# Redesigning an antibody Fv against a Coat F domain protein

Our target is a Coat F domain-containing protein from Bacillaceae, possibly one domain of a larger chain. The site we address is a largely polar surface of helices and adjoining loops.

The target sequence: MSDETKESLLIETVKTQHAILELLNSSLLETIKHQKSLPKDEQNQDLVHFSEQMRTVVARKPKLKNNYQKLNDQYGLSFND

The starting antibody Fv: VH: EVQLQQSGAELVKPGASVKLSCTASGFTFTNDQFHWVKQRPEQGLEWIGRIWLDDGVTKYDPKFQGKATITADTSSNSAYLQLSSLTSEDTAVYYCSRPKEDSSFAYWGQGTLVTVSA VL: DIQMTQSPSSLSASLGGKVTITCKASQDVYGWLAWYQHKPGKGPRLLIHYADKLAPGIPSRFSGSGSGRDYSFSISNLEPEDIATYYCLQDYLSATFGGGTKLEIK

Predicted starting complex, target first:
Amino acid sequence: MSDETKESLLIETVKTQHAILELLNSSLLETIKHQKSLPKDEQNQDLVHFSEQMRTVVARKPKLKNNYQKLNDQYGLSFND
Amino acid sequence: EVQLQQSGAELVKPGASVKLSCTASGFTFTNDQFHWVKQRPEQGLEWIGRIWLDDGVTKYDPKFQGKATITADTSSNSAYLQLSSLTSEDTAVYYCSRPKEDSSFAYWGQGTLVTVSA
Amino acid sequence: DIQMTQSPSSLSASLGGKVTITCKASQDVYGWLAWYQHKPGKGPRLLIHYADKLAPGIPSRFSGSGSGRDYSFSISNLEPEDIATYYCLQDYLSATFGGGTKLEIK
């Protein structure tokens, strides 16, 4: 496998992982949105709290932001086609 | 505390070039990026581009391709912005900026006024 | 190449009131959207990062929300020092400022 083929495979893998993380983030956001649309006494506050904590972990890792920007600058990595 | 010190104001003629500097000081673990931002009163803020201090990789907004060249000197923790073929449209305040960890541009220099006048 | 459309370009409001400013990106920016305050003679000031997180030292009367391509920023309990121009910034892979919103307080 050539070095160029290995780079292509790694980039495709990163794009797939990014899509999975964004699906998880969207699902957590919809869970929060649904709970907050309920009357206050029907809301599951533990679920809201857990979902908010998980969304922060899924969406906000500092190294991922910097790494994505570096990969864009050096290799043209993009998640929007 | 991280501080960004920029070079002084420039008065330059059309067609010339100018090179601005930005030096980071203070101890902290920080992102290795330097960004440059142009500010004109009528046009607002415009991102020019960034450089990675560790290896000099750059990215530019397409509007500044050919106009701006960003370089860095790792040993002095400095970045530079060179503007070529100056016109009156280049008259602006130029800021350097750096992100803090996972934030957006959190640290800002004091700005450098470039005035292009015949 | 991501375009940012910020609305409105200017607005006027009363002390103690509330204002809301919006930004729309031409593509998904995945929550990597910040809000800045800019006053004449000073450098920009980061207010909100990652769509809804207050920067250190910023009062809670500033808030942000949104996802995907659509983002909002609000200031409640308006004070005289809030007279400024406000900008969104997407900094996902590249960076693009919105066109700005001049806020006046009567």

Every structure and every effect on binding here comes from computation, not experiment. Numbering runs sequentially along each chain. Binder residues carry a VH or VL label, and unlabelled residues belong to the target.

In the starting model, VH CDR-H2 meets the helix bearing Asn66, Gln69, Lys70 and Asp73, while the VL loops reach His18, Arg55, Arg60, Lys65 and Asn80. We compare each variant with the running best, initially this Fv.

## VH F105L

When introduced into this binder, VH F105L is predicted to have little effect on binding. Neither the ring nor the smaller leucine makes steady target contact from this CDR-H3 position. Elsewhere, VL Tyr30 loses its hydrogen bond to Asn80 without evident cost. We keep the starting design.

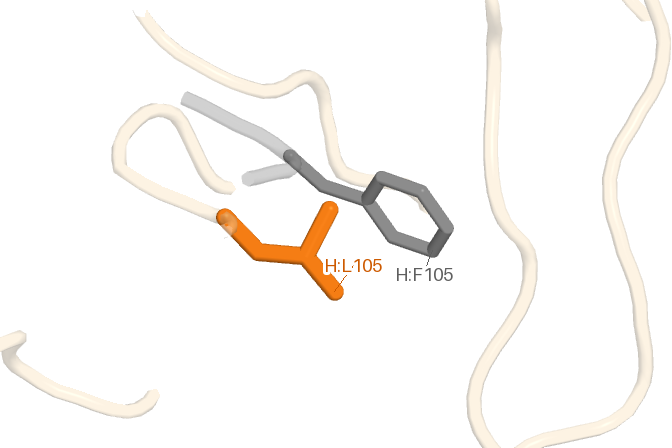
VH F105L, with the old side chain gray and the new one orange; target residues, blue in these close-ups, are too distant to appear here. Only one of the repeated predictions is pictured each time, with dashes for its possible hydrogen bonds; the discussion ignores those that don't recur across predictions.

## VH R50L

The VH R50L variant, modelled with the target, is seemingly a far weaker binder. In CDR-H2, VH Arg50 lies against Gln69 and forms a salt bridge with Asp73. Leucine cannot supply that charge, which plausibly explains the drop, although the variant yields no reliable pose to inspect. The arginine stays.

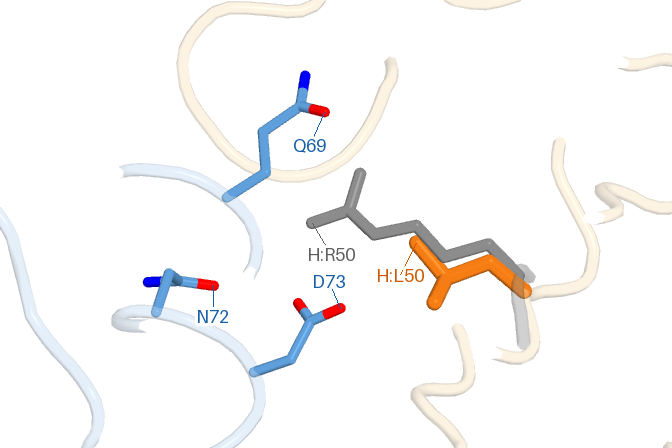
VH R50L laid onto the earlier pose, beside Gln69, Asn72 and Asp73.

## VL Y30F/L93V

With VL Y30F/L93V, predicted binding is preserved. In CDR-L1, VL Phe30 still rests on Glu22 but gives up the tyrosine's contact with His18 and hydrogen bond to Asn80. In CDR-L3, the shorter VL Val93 keeps Asn72 and lets go of Tyr68 and Phe79. Those contacts appear dispensable, but nothing improves, so we adopt neither substitution.

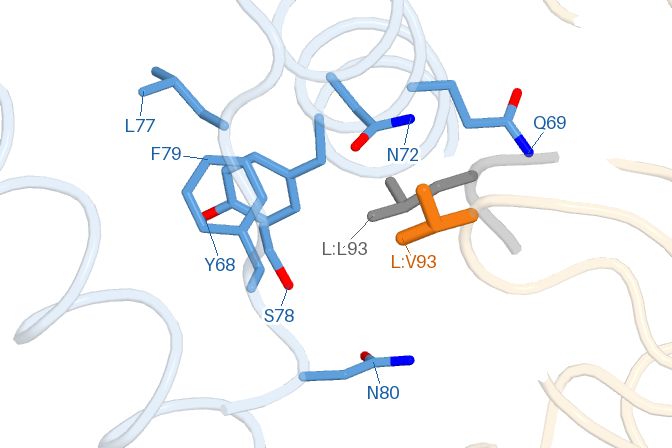
VL L93V near Tyr68, Asn72 and Phe79.

## VH K59Q/VL Y92N

Introducing VH K59Q/VL Y92N is predicted to impair binding severely. VH Lys59, in CDR-H2, normally hydrogen-bonds to Asn72 and lies against Asp73. VL Tyr92, in CDR-L3, hydrogen-bonds to His18, contacts Phe79 and binds Gln69 through its backbone. Losing the charge, the ring or both could be responsible, and the variant's pose is too uncertain to tell us. We discard it.

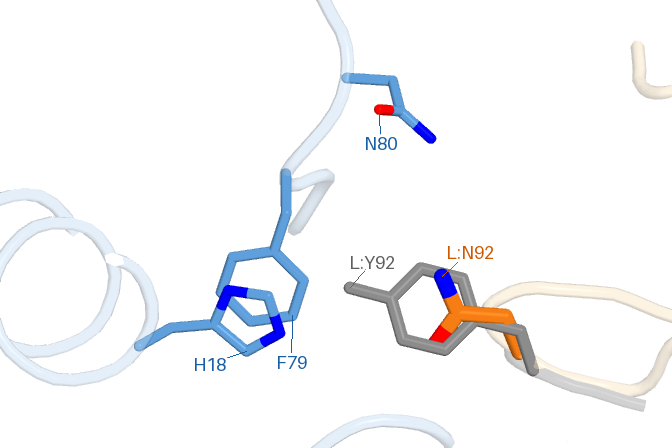
VL Y92N laid onto the earlier pose, beside His18, Phe79 and Asn80.

## VH T58N/VL Y92F

The modelled VH T58N/VL Y92F variant seems no different as a binder. VH position 58, in CDR-H2, only grazes Asp73 with either residue. VL Phe92 loses the hydrogen bond to His18, yet nestles against His18, Tyr68 and Phe79 and keeps the backbone bond to Gln69. Alongside the asparagine variant, this suggests that the ring matters more than its hydroxyl. The running best is unchanged.

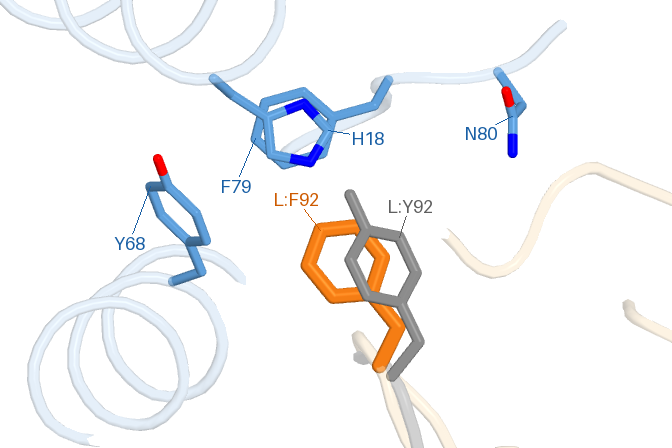
VL Y92F among His18, Tyr68, Phe79 and Asn80.

## VH K59S/VL Y50E

For VH K59S/VL Y50E, computed binding holds steady, but in a different pose. VH Ser59 touches Glu52 instead of Asn72 and Asp73. In CDR-L2, VL Tyr50 lay against Ala59 and Arg60, whereas the glutamate forms a salt bridge with Lys63. Because the binder sits differently, we learn little about what the original pose tolerates. We keep neither substitution.

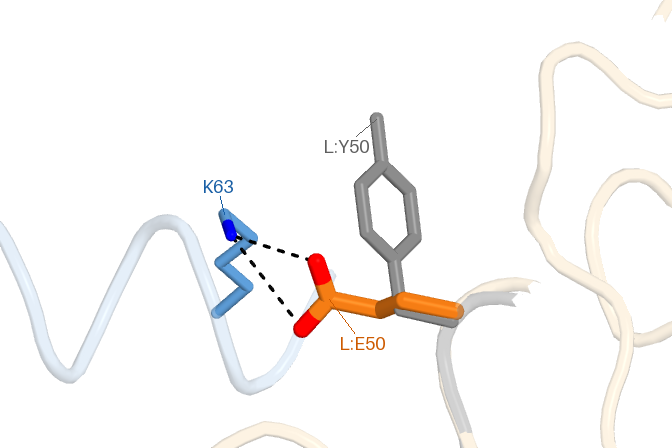
VL Y50E and Lys63, with the old binder laid onto the new pose.

## VL Q27N

In this binder, VL Q27N has essentially no predicted effect. VL Gln27, in CDR-L1, leans on and hydrogen-bonds to Asn80, which the shorter asparagine scarcely reaches. That loop contact probably contributes little, as is common for exposed hydrogen bonds competing with water. We retain the glutamine.

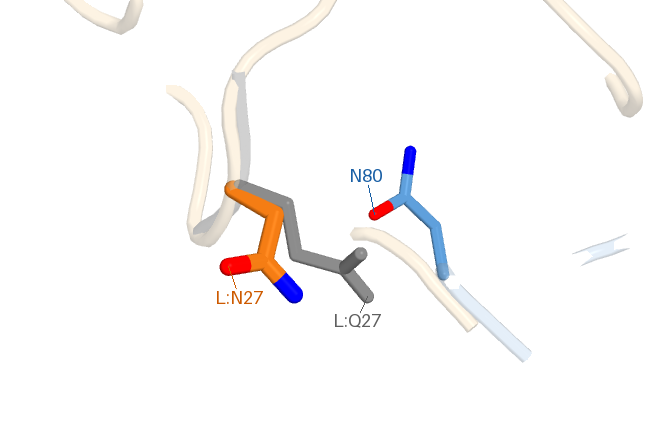
VL Q27N and Asn80, with the old binder laid onto the new pose.

## VL L93G

The VL L93G variant appears, in the model, to bind about as well as the running best. The leucine's packing against Tyr68, Asn72 and Phe79 gives way to faint contact with Gln69 and Asn72. Meanwhile, VL Tyr92 picks up Asn80 as VL Tyr30 loses its bond there. As with valine, bulk seems optional here. The starting design stands.

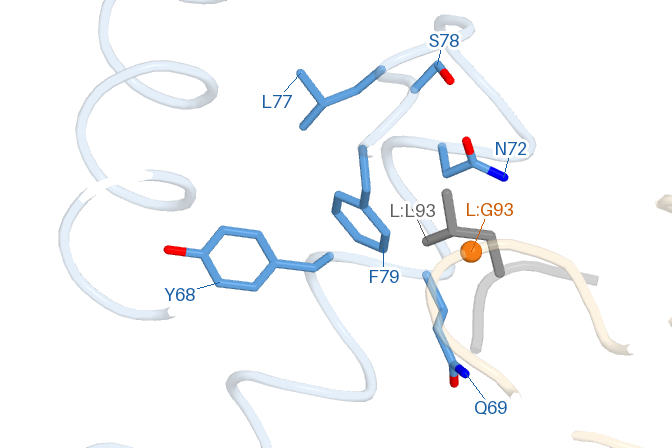
VL L93G near Tyr68, Gln69, Asn72 and Phe79.

## VL D52T

With VL D52T, expected binding is maintained. VL Asp52, in CDR-L2, forms a salt bridge with Arg55, while threonine makes no lasting contact. The pose shifts and VL Asp28 pairs with Arg55 instead, perhaps compensating. We do not carry this forward.

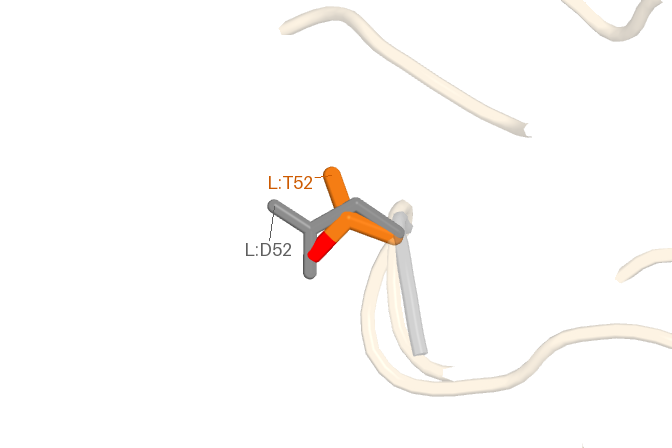
VL D52T, with the old binder laid onto the new pose and no target residue near enough to draw.

## VH D102K/VL W32D

Introduced together, VH D102K/VL W32D are predicted to improve binding. In CDR-H3, VH Lys102 keeps the aspartate's contact with Pro62 and adds Lys63. In CDR-L1, the packing of VL Trp32 on Lys65 is exchanged for a salt bridge from VL Asp32 to Arg60. The pose shifts, and VL Asp52 releases Arg55.

An acid plausibly suits this basic stretch, though we cannot divide the credit between the substitutions. This variant becomes the running best.

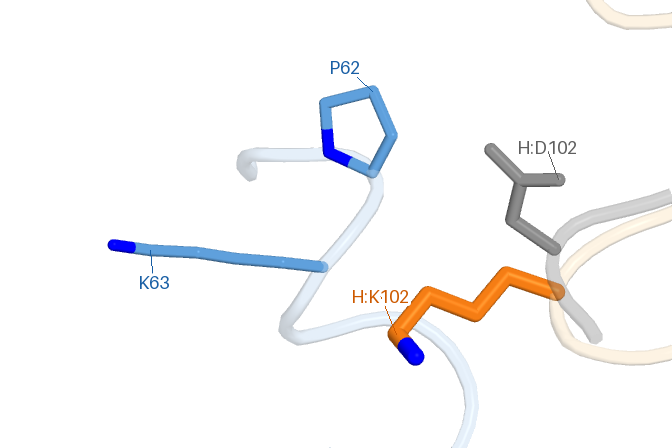
VH D102K beside Pro62 and Lys63, with the old binder laid onto the new pose.

## VH K102M/VL Y50V

The modelled VH K102M/VL Y50V variant is seemingly a stronger binder. Where the lysine touched Pro62 and Lys63, VH Met102 lies against Arg60 and Pro62 and makes a backbone hydrogen bond to Lys65. VL Tyr50 had come to rest on Pro62 and Lys65; the valine touches Arg60 instead. As the pose shifts, VL Asp32 gains a salt bridge to Lys65, and VL Asp52 gains one to Arg60.

Methionine may offer reach without placing positive charge among basic residues, and valine may make room. Both enter the running best, their separate effects unresolved.

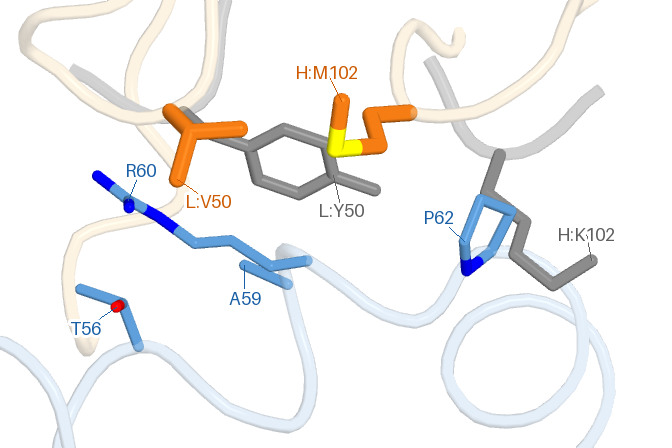
VH K102M/VL Y50V near Thr56, Ala59, Arg60 and Pro62, with the old binder laid onto the new pose.

## VL D28N/D52E

With VL D28N/D52E, predicted binding is diminished. In the running best, VL Asp28 of CDR-L1 pairs with Arg55, and VL Asp52 with Arg60. The neutral asparagine merely brushes Asn80, and the longer glutamate finds no steady partner. VL Asp32 takes up Arg60, apparently without making up the loss. Unlike in VL D52T, no neighbouring acid steps in at Arg55, which may explain the difference. We keep both aspartates.

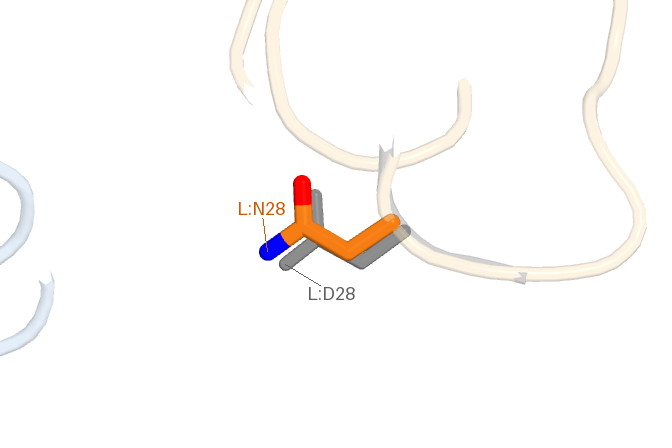
VL D28N, with the old binder laid onto the new pose and no target residue within drawing range.

## VH K59R/E101I

Adding VH K59R/E101I is predicted to impair binding sharply. Beforehand, VH Lys59 rests on Asp73, and VH Glu101, in CDR-H3, hardly meets Pro62. Arginine keeps the charge but is bulkier, while isoleucine removes an acid near a basic region. These modest contacts do not explain so large a drop, and no trustworthy pose emerges. We set the pair aside.

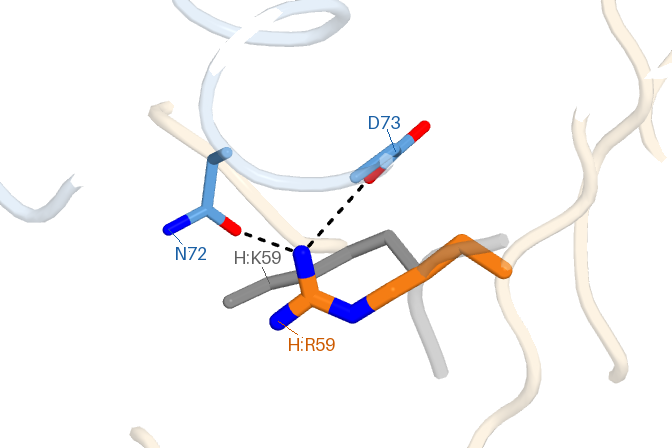
VH K59R beside Asn72 and Asp73.

## VL G31F

The VL G31F variant, modelled in complex, is seemingly a stronger binder. In CDR-L1, VL Gly31 only skims Thr56, but phenylalanine reaches Asn25 and Leu29 on a target helix. Arg60 loses VL Val50 and VL Asp52, gaining a salt bridge with VL Asp32 and a backbone hydrogen bond with VL Tyr30.

This substitution comes alone, so it earns the credit, probably by covering nonpolar surface that glycine leaves open. It joins the running best.

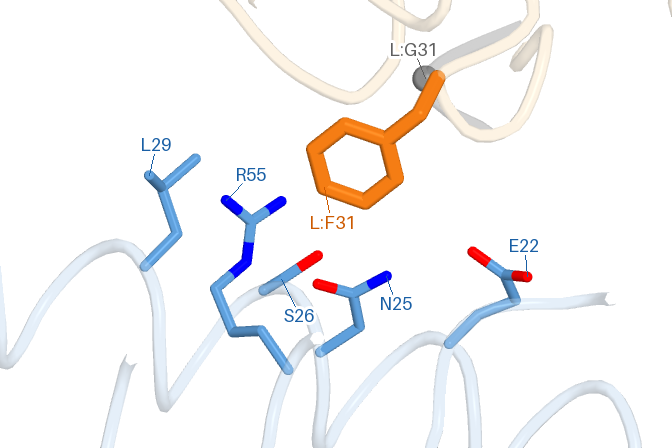
VL G31F near Asn25, Ser26 and Leu29, with the old binder laid onto the new pose.

## VL V50Y

With VL V50Y, computed binding is reduced. The valine now has no steady target contact, whereas the restored tyrosine hydrogen-bonds to Asn25 and touches Ala59. However, VH Met102 loses its packing on Lys65, and the backbone bonds from VL Tyr30 to Arg60 and VL Asp91 to Lys65 disappear. VL Lys53 also approaches the like-charged Arg55. In this background, the ring seems to disturb more than it adds, so valine stays.

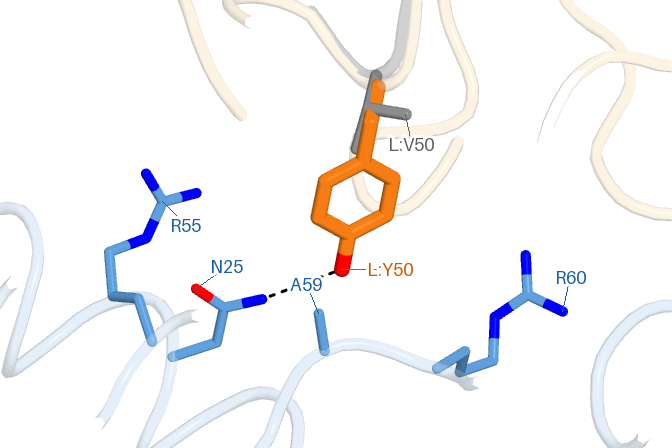
VL V50Y among Asn25, Arg55, Ala59 and Arg60.

## What this target wants from a binder

The best design overall carries VH D102M and VL G31F/W32D/Y50V. It is predicted to bind far better than the start, with a confidently modelled interface.

Its sequence: VH: EVQLQQSGAELVKPGASVKLSCTASGFTFTNDQFHWVKQRPEQGLEWIGRIWLDDGVTKYDPKFQGKATITADTSSNSAYLQLSSLTSEDTAVYYCSRPKEMSSFAYWGQGTLVTVSA VL: DIQMTQSPSSLSASLGGKVTITCKASQDVYFDLAWYQHKPGKGPRLLIHVADKLAPGIPSRFSGSGSGRDYSFSISNLEPEDIATYYCLQDYLSATFGGGTKLEIK

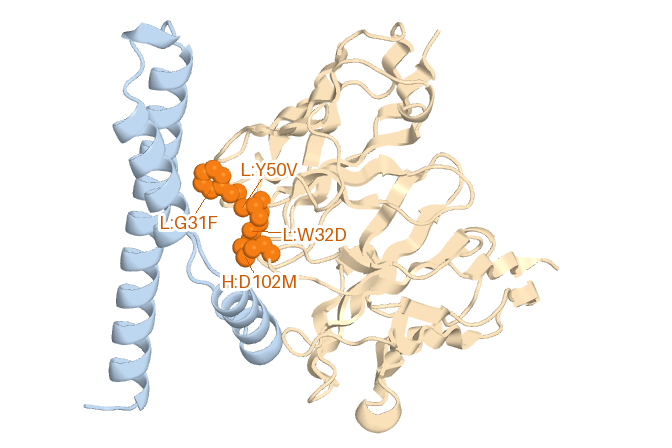
The final complex, with the target pale blue, the binder pale orange and side chains that differ from the start as orange spheres.

The predictions favor matching charge patch by patch. On the heavy chain, VH Arg50 pairs with Asp73, and replacing it with leucine is very costly. VH Trp52 covers Asn66, Gln69 and Lys70, and VH Asp54 and Asp55 pair with Lys70, though these positions go untested. On the light chain, acids face the basic stretch: VL Asp32 meets Arg60 and Lys65, VL Asp91 meets Lys65, and VL Asp52 meets Arg55.

Around those charges, the models favor an aromatic ring at VL 31 against Leu29, another at VL 92 near His18 and Tyr68, a flexible neutral chain at VH 102 over Pro62, and a small residue at VL 50. VH 105, VL 27 and VL 93 appear forgiving in the starting background.

The predictions argue against disturbing VL Asp28 and Asp52 together, and counsel caution at VH Lys59, VH Glu101 and the VL 92 ring, although that evidence comes from paired substitutions. They also discourage restoring tyrosine at VL 50, where new contacts come at the expense of others.